# Nanobody variants against a helix-turn-helix domain protein

The target is a helix-turn-helix domain protein from Oxalobacteraceae. Its site spans helices and adjoining loops, where small nonpolar residues lie among charged ones.

Target sequence: MRSIGEILKEERLRLAMNQDDFAAVGGLKRRAQTLYEQNERSPDAVYLRALAAIGVDVQYILTGEQAASALTQFEKDLLAGYRNLDQRGKAGVLGMINGMNAEPGDMQHHFIKQPVSGRTNSR

Starting nanobody (VHH) sequence: QVQLVESGGGLVQPGGSLRLSCAASRSISGMALVGWYRQAPGKERESVASHNKNGYINYADSVKGRFTISRDNAKNTVYLQMNSLKPEDTAVYYCTTIDDYRGRRSWGQGTQVTVSS

Co-folded model of the target and the binder:
Amino acid sequence: MRSIGEILKEERLRLAMNQDDFAAVGGLKRRAQTLYEQNERSPDAVYLRALAAIGVDVQYILTGEQAASALTQFEKDLLAGYRNLDQRGKAGVLGMINGMNAEPGDMQHHFIKQPVSGRTNSR
Amino acid sequence: QVQLVESGGGLVQPGGSLRLSCAASRSISGMALVGWYRQAPGKERESVASHNKNGYINYADSVKGRFTISRDNAKNTVYLQMNSLKPEDTAVYYCTTIDDYRGRRSWGQGTQVTVSS
Repeated sequence: MRSIGEILKEERLRLAMNQDDFAAVGGLKRRAQTLYEQNERSPDAVYLRALAAIGVDVQYILTGEQAASALTQFEKDLLAGYRNLDQRGKAGVLGMINGMNAEPGDMQHHFIKQPVSGRTNSR
Repeated sequence: QVQLVESGGGLVQPGGSLRLSCAASRSISGMALVGWYRQAPGKERESVASHNKNGYINYADSVKGRFTISRDNAKNTVYLQMNSLKPEDTAVYYCTTIDDYRGRRSWGQGTQVTVSS
């Protein structure tokens, strides 16, 4: 698992920032930043909260896992479209996805099934 | 683009005081950092004071106890109160900001401070 210091440096370089500027945003001097990136000290919550304001991925720093995988443009469009749907539309999308991902036995049918996900199944 | 305009510089005797002002063209309440740098003749630009969005303030060791950074978000203005001025404080003083979008830094044009008897 990658260290906090490694990911912190990666995030700083992604933002094209030097250690002086990055530390200053966090309320610290460059030396503290150097020690954090070398894993000689752990950053505190106040420092990390300040960095979140400029787009540092704090979840990635703390867990080693990004808040979401890098999304393709298609995935971004899908989520934006989904979020614009009403509750019924959202349920319909999830029903369609569940139906397309269901294993043959999960559908619980010995006859033609009309609904996806146990309600209606139409094609 | 943020435009920053410094004022309040001038000539002052050792031990005197000056107050620098920096007017910003955009709101400073959203800035990740506001601050002051200075550049003396023949020297590199150095940090003097900074104030991040969370309220943390850093000073250069050479100015601690003599200089005070503050801001007025309603007026979009950053201040530097400089007391007990020394000849070593002679420099061009620059206002600077770091925005909350990818950490971009902006600079003012600078104001001259001269401490001389």

All structures and binding effects are computational predictions, not experimental measurements. Numbering is sequential along each chain rather than by an antibody scheme.

Initially, the binder's Ala32, Leu33 and Ile98 gather around target Val25, while CDR2 reaches target Val25, Gly27, Lys29, Val46 and Ala50. Binder Asp61 and Arg105 form salt bridges with target Lys29 and Asp21, respectively. Each variant is made from, and compared with, the best design so far, called the incumbent.

## 1. Y56F

Binder Tyr56 in CDR2 rests against target Gly27 and Val46. Predicted binding holds about steady with Y56F, and the incumbent stays. Phe56 retains only the Val46 contact, and the hydroxyl appears to matter little in this pose.

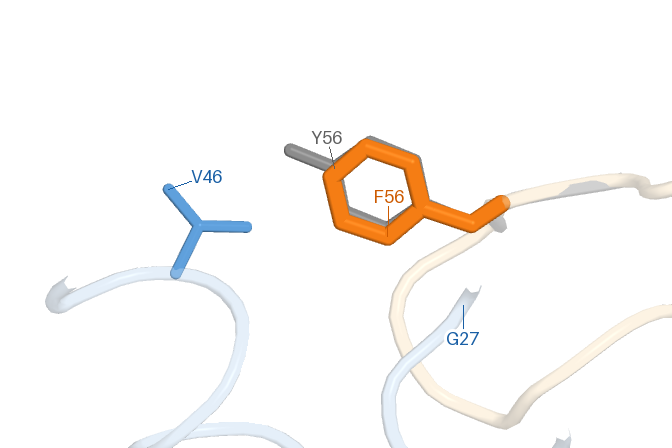
Y56F near target Gly27 and Val46, with the old binder laid onto the new pose (old side chain gray, new orange, target residues blue). Each close-up shows one of several predicted models, with close polar atoms joined by dashes; the discussion ignores those that don't recur across predictions.

## 2. I28L+D100L+Y101G

Binder Ile28 in CDR1 and Tyr101 in CDR3 make no stable contact, while Asp100 grazes target Ala53 and Ile54. The variant's predicted affinity increases greatly, making it the incumbent.

The pose shifts. Leu100 packs against target Ala53, and Gly101 forms backbone-to-backbone hydrogen bonds with target Ala53 and Gly55. Binder Tyr37 gains hydrogen bonds to target Asn18 and Asp21, and binder Leu33 reaches Asp21, although binder Ala32, Asn54 and Tyr56 lose some packing. Glycine plausibly lets the loop approach closely, with leucine suiting the nonpolar surface, but no replacement is isolated.

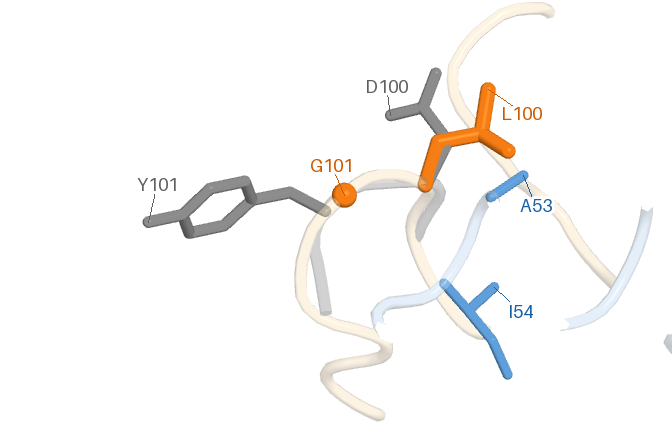
Y101G and D100L near target Ala53 and Ile54, with the old binder laid onto the new pose.

## 3. N52M+L100F

Binder Asn52 in CDR2 hydrogen-bonds to the backbone of target Ala24 and Val25, and Leu100 contacts target Ala53. With both replacements introduced, predicted affinity falls sharply. No reliable pose emerges. Methionine cannot reproduce the amide's hydrogen bonds, and phenylalanine may be too bulky; either could be responsible.

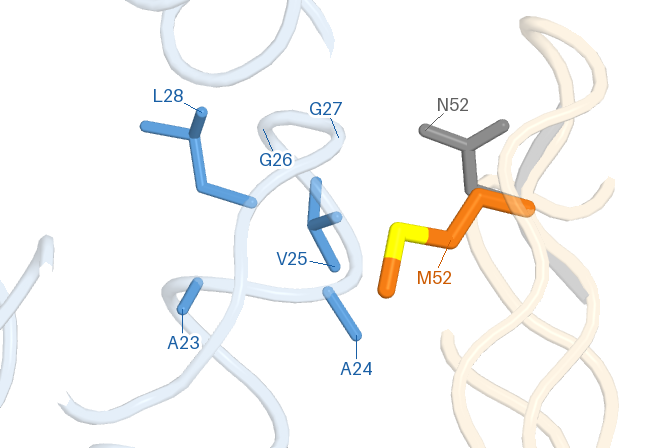
N52M laid onto the earlier pose, beside target Ala23 through Leu28.

## 4. N58Y

Binder Asn58 in CDR2 hydrogen-bonds to target Lys29. N58Y weakens predicted binding. Tyrosine packs against the lysine instead, and binder Arg105 gains packing with target Asp21. Binder Leu33 and Tyr37 lose theirs, and Tyr37 loses its bond to target Asn18, suggesting that the larger ring disturbs the wider interface.

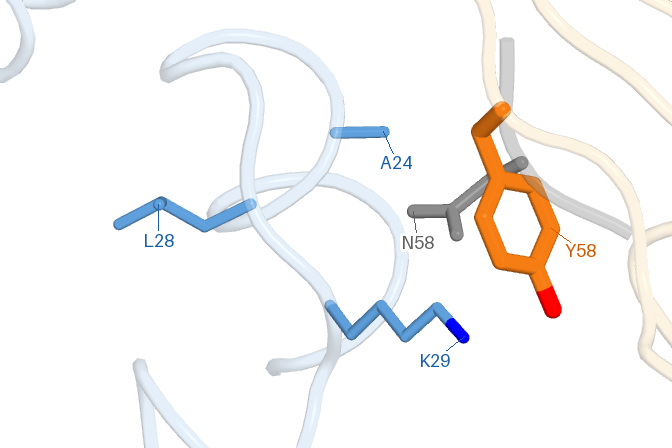
N58Y beside target Ala24, Leu28 and Lys29.

## 5. L28I+L100S+G101Y

Binder Leu28 has no stable contact, Leu100 meets target Ala53, and Gly101 bonds to the backbone of target Ala53 and Gly55. Predicted binding deteriorates greatly versus the incumbent.

The pose shifts, Ser100 only brushes target Ile54, Tyr101 has no lasting partner, and binder Tyr37 loses its hydrogen bonds. This variant is the starting design with serine at position 100, so merely removing the original aspartate's charge seems insufficient to explain the gain in variant 2.

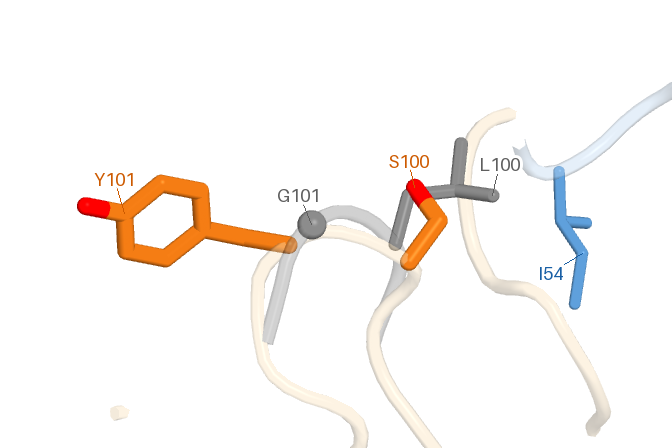
G101Y and L100S near target Ile54, with the old binder laid onto the new pose.

## 6. Y56F

In the incumbent's pose, binder Tyr56 lies against target Gly27 and Leu28. The Y56F variant's predicted affinity increases, and it becomes the incumbent. Phe56 has the same partners, so contacts alone do not explain the gain; dropping the hydroxyl may lower the cost of burying the ring. A replacement that is neutral in one pose can thus help in another.

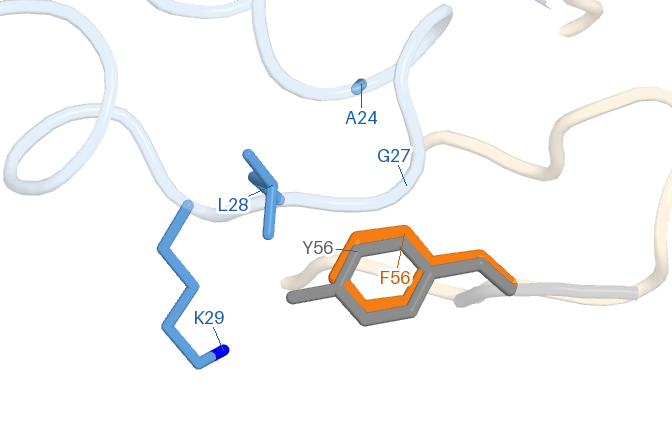
Y56F beside target Ala24, Gly27, Leu28 and Lys29.

## 7. I98L+D99I+R102G

In CDR3, Ile98 contacts target Met17, Asp99 grazes target Ile54, and Arg102 grazes target Leu15 and Ile54. With these replacements introduced, computed affinity falls steeply. Leu98 still meets Met17, but binder Gly101 loses its bond to target Gly55. Such modest contact changes explain little; altered loop shape or flexibility may contribute.

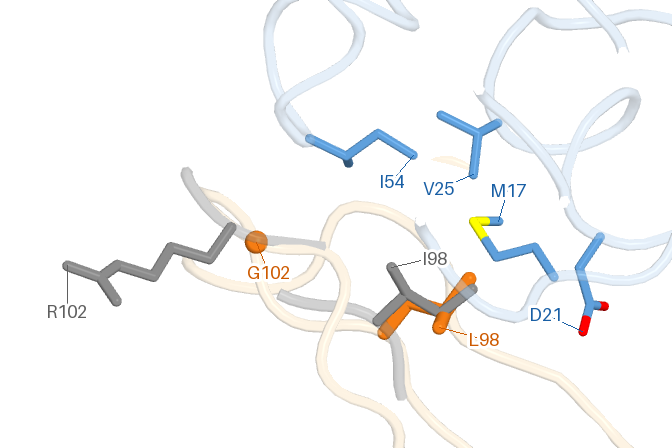
I98L and R102G with target Met17, Asp21, Val25 and Ile54.

## 8. A32G+G101T

Binder Ala32 in CDR1 lightly touches target Val25 and Ile54, while Gly101 bonds to target Ala53 and Gly55. A32G+G101T greatly weakens predicted binding. The complex cannot be modelled with confidence. Threonine may resist a backbone conformation open to glycine, and removing the alanine methyl may loosen CDR1.

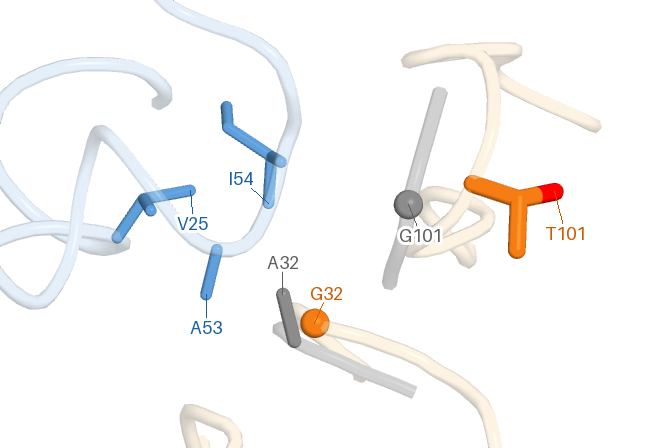
G101T and A32G with target Val25, Ala53 and Ile54.

## 9. A32D+S50F+G103D

Binder Ala32 skims target Val25 and Ile54, Ser50 in CDR2 skims target Ala24, and Gly103 in CDR3 shares a backbone hydrogen bond with Ile54. Predicted binding deteriorates severely versus the incumbent. No dependable pose results. Carboxylates near nonpolar residues and a large ring in place of serine are both plausible causes.

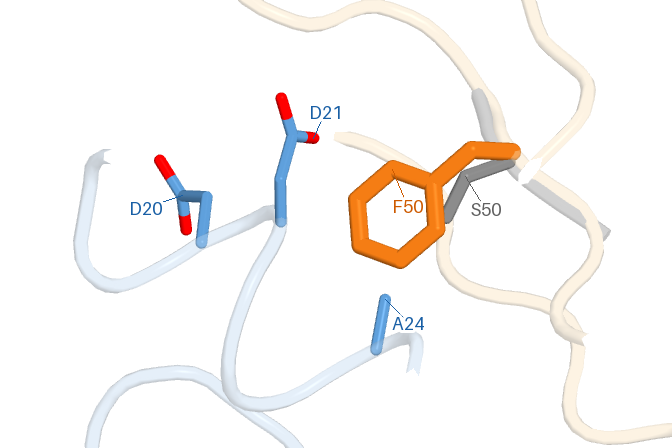
S50F laid onto the earlier pose, near target Asp20, Asp21 and Ala24.

## 10. F56N

Binder Phe56 covers target Gly27 and Leu28. The F56N variant's predicted affinity decreases. Asn56 reaches only Gly27. Although binder Asn58 gains a bond to the target Leu28 backbone, binder Leu33 and Ile98 lose packing with target Asp21 and Met17, respectively. A small amide probably covers this loop less well than an aromatic ring.

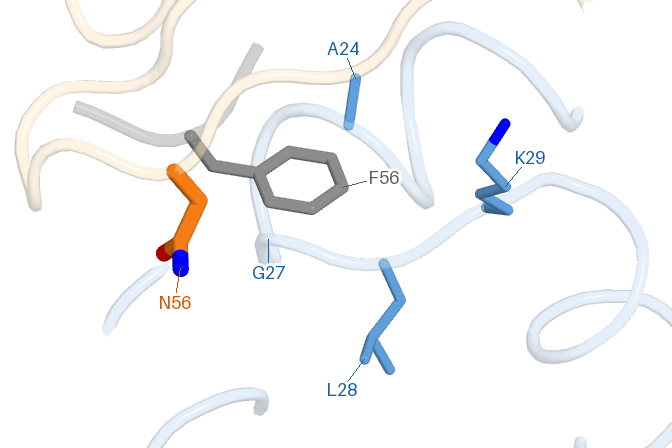
F56N beside target Ala24, Gly27, Leu28 and Lys29.

## 11. R102N+R105K

In CDR3, Arg102 brushes target Leu15 and Ile54, and Arg105 forms a salt bridge with target Asp21. With R102N+R105K introduced, predicted affinity rises, and both replacements are carried forward.

Lys105 keeps the salt bridge and Asn102 remains peripheral. Binder Ala32 regains packing against target Val25, while binder Gly101 loses its bond to target Gly55, which therefore seems dispensable. Smaller side chains may let the loop settle better, but their contributions cannot be separated.

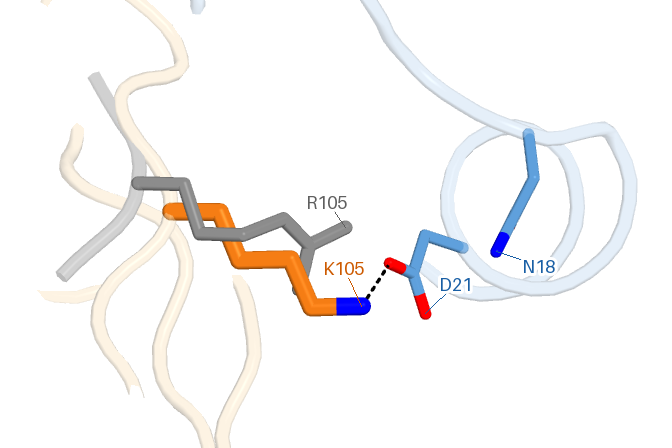
R105K beside target Asn18 and Asp21.

## 12. A32D

Binder Ala32 now sits against target Val25. A32D strongly weakens predicted binding, leaving no trustworthy pose. The likely cause is a larger, charged group forced against a nonpolar surface. This replacement alone might also account for the outcome of variant 9.

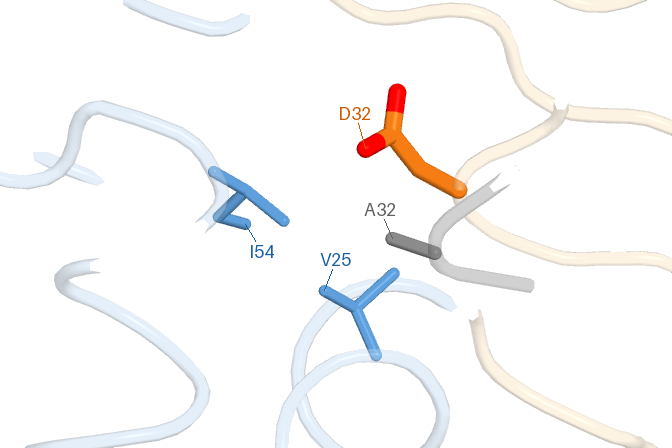
A32D beside target Val25 and Ile54.

## 13. I98P

Binder Ile98 packs against target Met17. With I98P, predicted binding deteriorates sharply versus the incumbent. The binder's placement becomes uncertain. Proline removes a backbone NH and restricts the chain, so it probably distorts the base of CDR3 as well as sacrificing the isoleucine's packing.

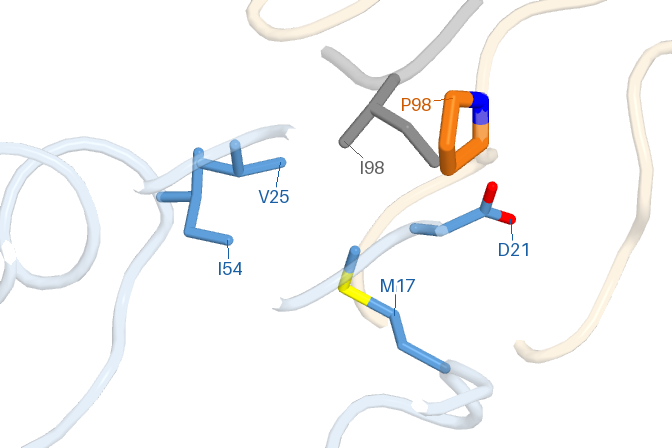
I98P with target Met17, Asp21, Val25 and Ile54.

## 14. A32L+I98V+G101Y

Binder Ala32 and Ile98 contact target Val25 and Met17, respectively, and Gly101 bonds to the target Ala53 backbone. The variant's predicted affinity decreases greatly. No convincing pose is found. Leucine and tyrosine may crowd positions suited to small residues, while valine shortens the reach toward Met17.

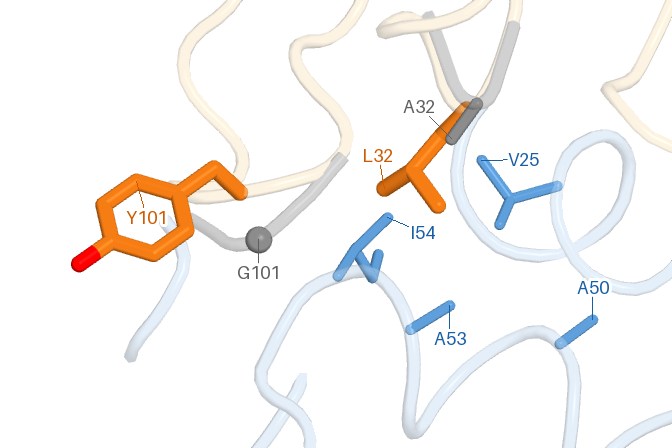
G101Y and A32L laid onto the earlier pose, near target Val25, Ala50, Ala53 and Ile54.

## 15. L33I+S50R+L100G

Binder Leu33 in CDR1 lies across target Asp21, Ala24 and Val25; Ser50 grazes target Ala24, and Leu100 meets target Ala53. With these replacements introduced, modelled affinity falls sharply.

Arg50 forms salt bridges with target Asp20 and Asp21, but Ile33 loses the Asp21 contact and Gly100 the Ala53 contact. Hydrogen bonds from binder Tyr37 to target Asn18 and from binder Asn52 to target Ala24 also disappear. The new charge pairs apparently cannot offset the poorer fit.

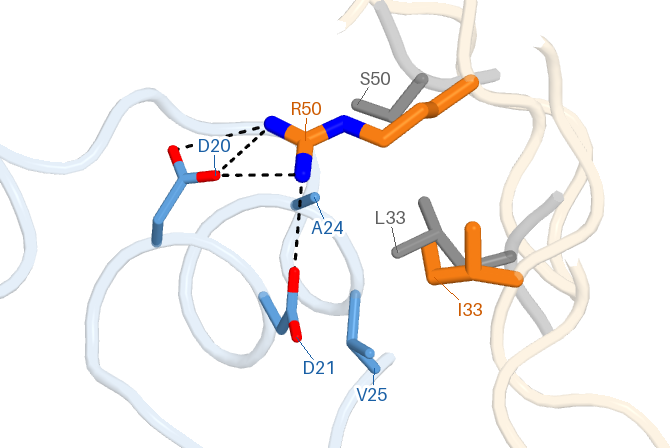
L33I and S50R with target Asp20, Asp21, Ala24 and Val25.

## 16. N52R+F56Y+G101N

Binder Asn52 bonds to the backbone of target Ala24 and Val25, Phe56 covers target Gly27 and Leu28, and Gly101 bonds to target Ala53. The combination greatly weakens predicted binding and yields no reliable pose. F56Y reverses an earlier gain, and the other replacements may obstruct close approaches to the target backbone.

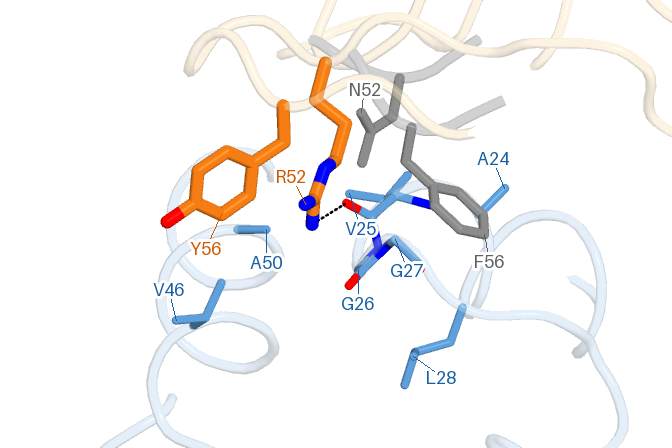
N52R and F56Y with target Ala24 through Leu28, Val46 and Ala50.

## 17. D99N

Binder Asp99 makes only glancing contact with target Ile54. With D99N, predicted binding holds roughly steady, and the incumbent is retained. Asn99 is equally peripheral, suggesting that the charge here contributes little.

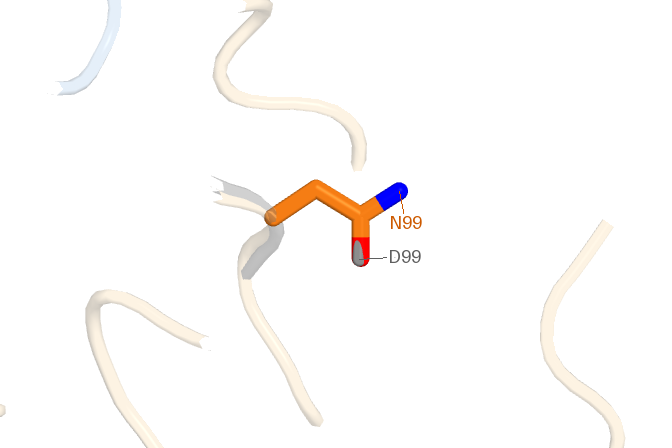
D99N, with no target residue close enough to be drawn.

## Final design and interface preferences

The best design is variant 11, which carries I28L+Y56F+D100L+Y101G+R102N+R105K relative to the start. It is predicted to bind far better than the starting nanobody, with a confidently modelled interface.

Final sequence: QVQLVESGGGLVQPGGSLRLSCAASRSLSGMALVGWYRQAPGKERESVASHNKNGFINYADSVKGRFTISRDNAKNTVYLQMNSLKPEDTAVYYCTTIDLGNGRKSWGQGTQVTVSS

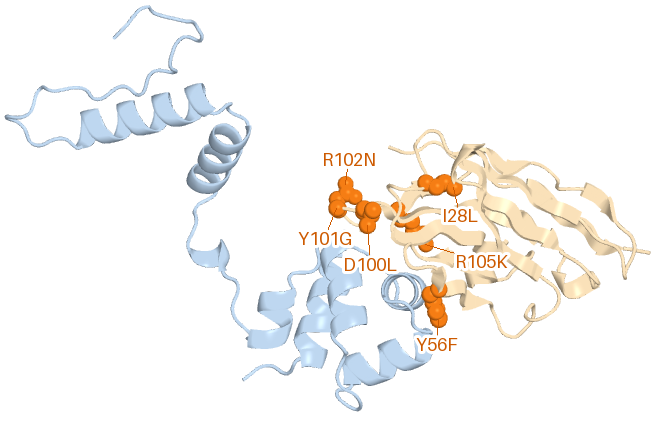
The final complex, with the target pale blue, the binder pale orange and side chains that differ from the start as orange spheres.

The predictions favor a CDR3 that lies close to the target backbone, with Gly101 and Gly103 hydrogen-bonding to target Ala53 and Ile54. They also favor well-fitted nonpolar side chains: binder Leu100 on target Ala53, Ile98 on target Met17, Ala32 and Leu33 around target Val25, and Phe56 over target Gly27 and Leu28.

Polar contacts complete the modelled interface. Binder Asn52 bonds to the backbone of target Ala24 and Val25, Asn58 to target Lys29, and framework Tyr37 to target Asn18 and Asp21. A positive side chain at binder position 105 also pairs with Asp21.

Single replacements in the binder argue against aspartate at 32, proline at 98, tyrosine at 58 and asparagine at 56. The predictions also disfavor enlarging Gly101 or Gly103, adding bulk at 50 or 52, and shrinking Leu100, although that evidence comes only from combined replacements.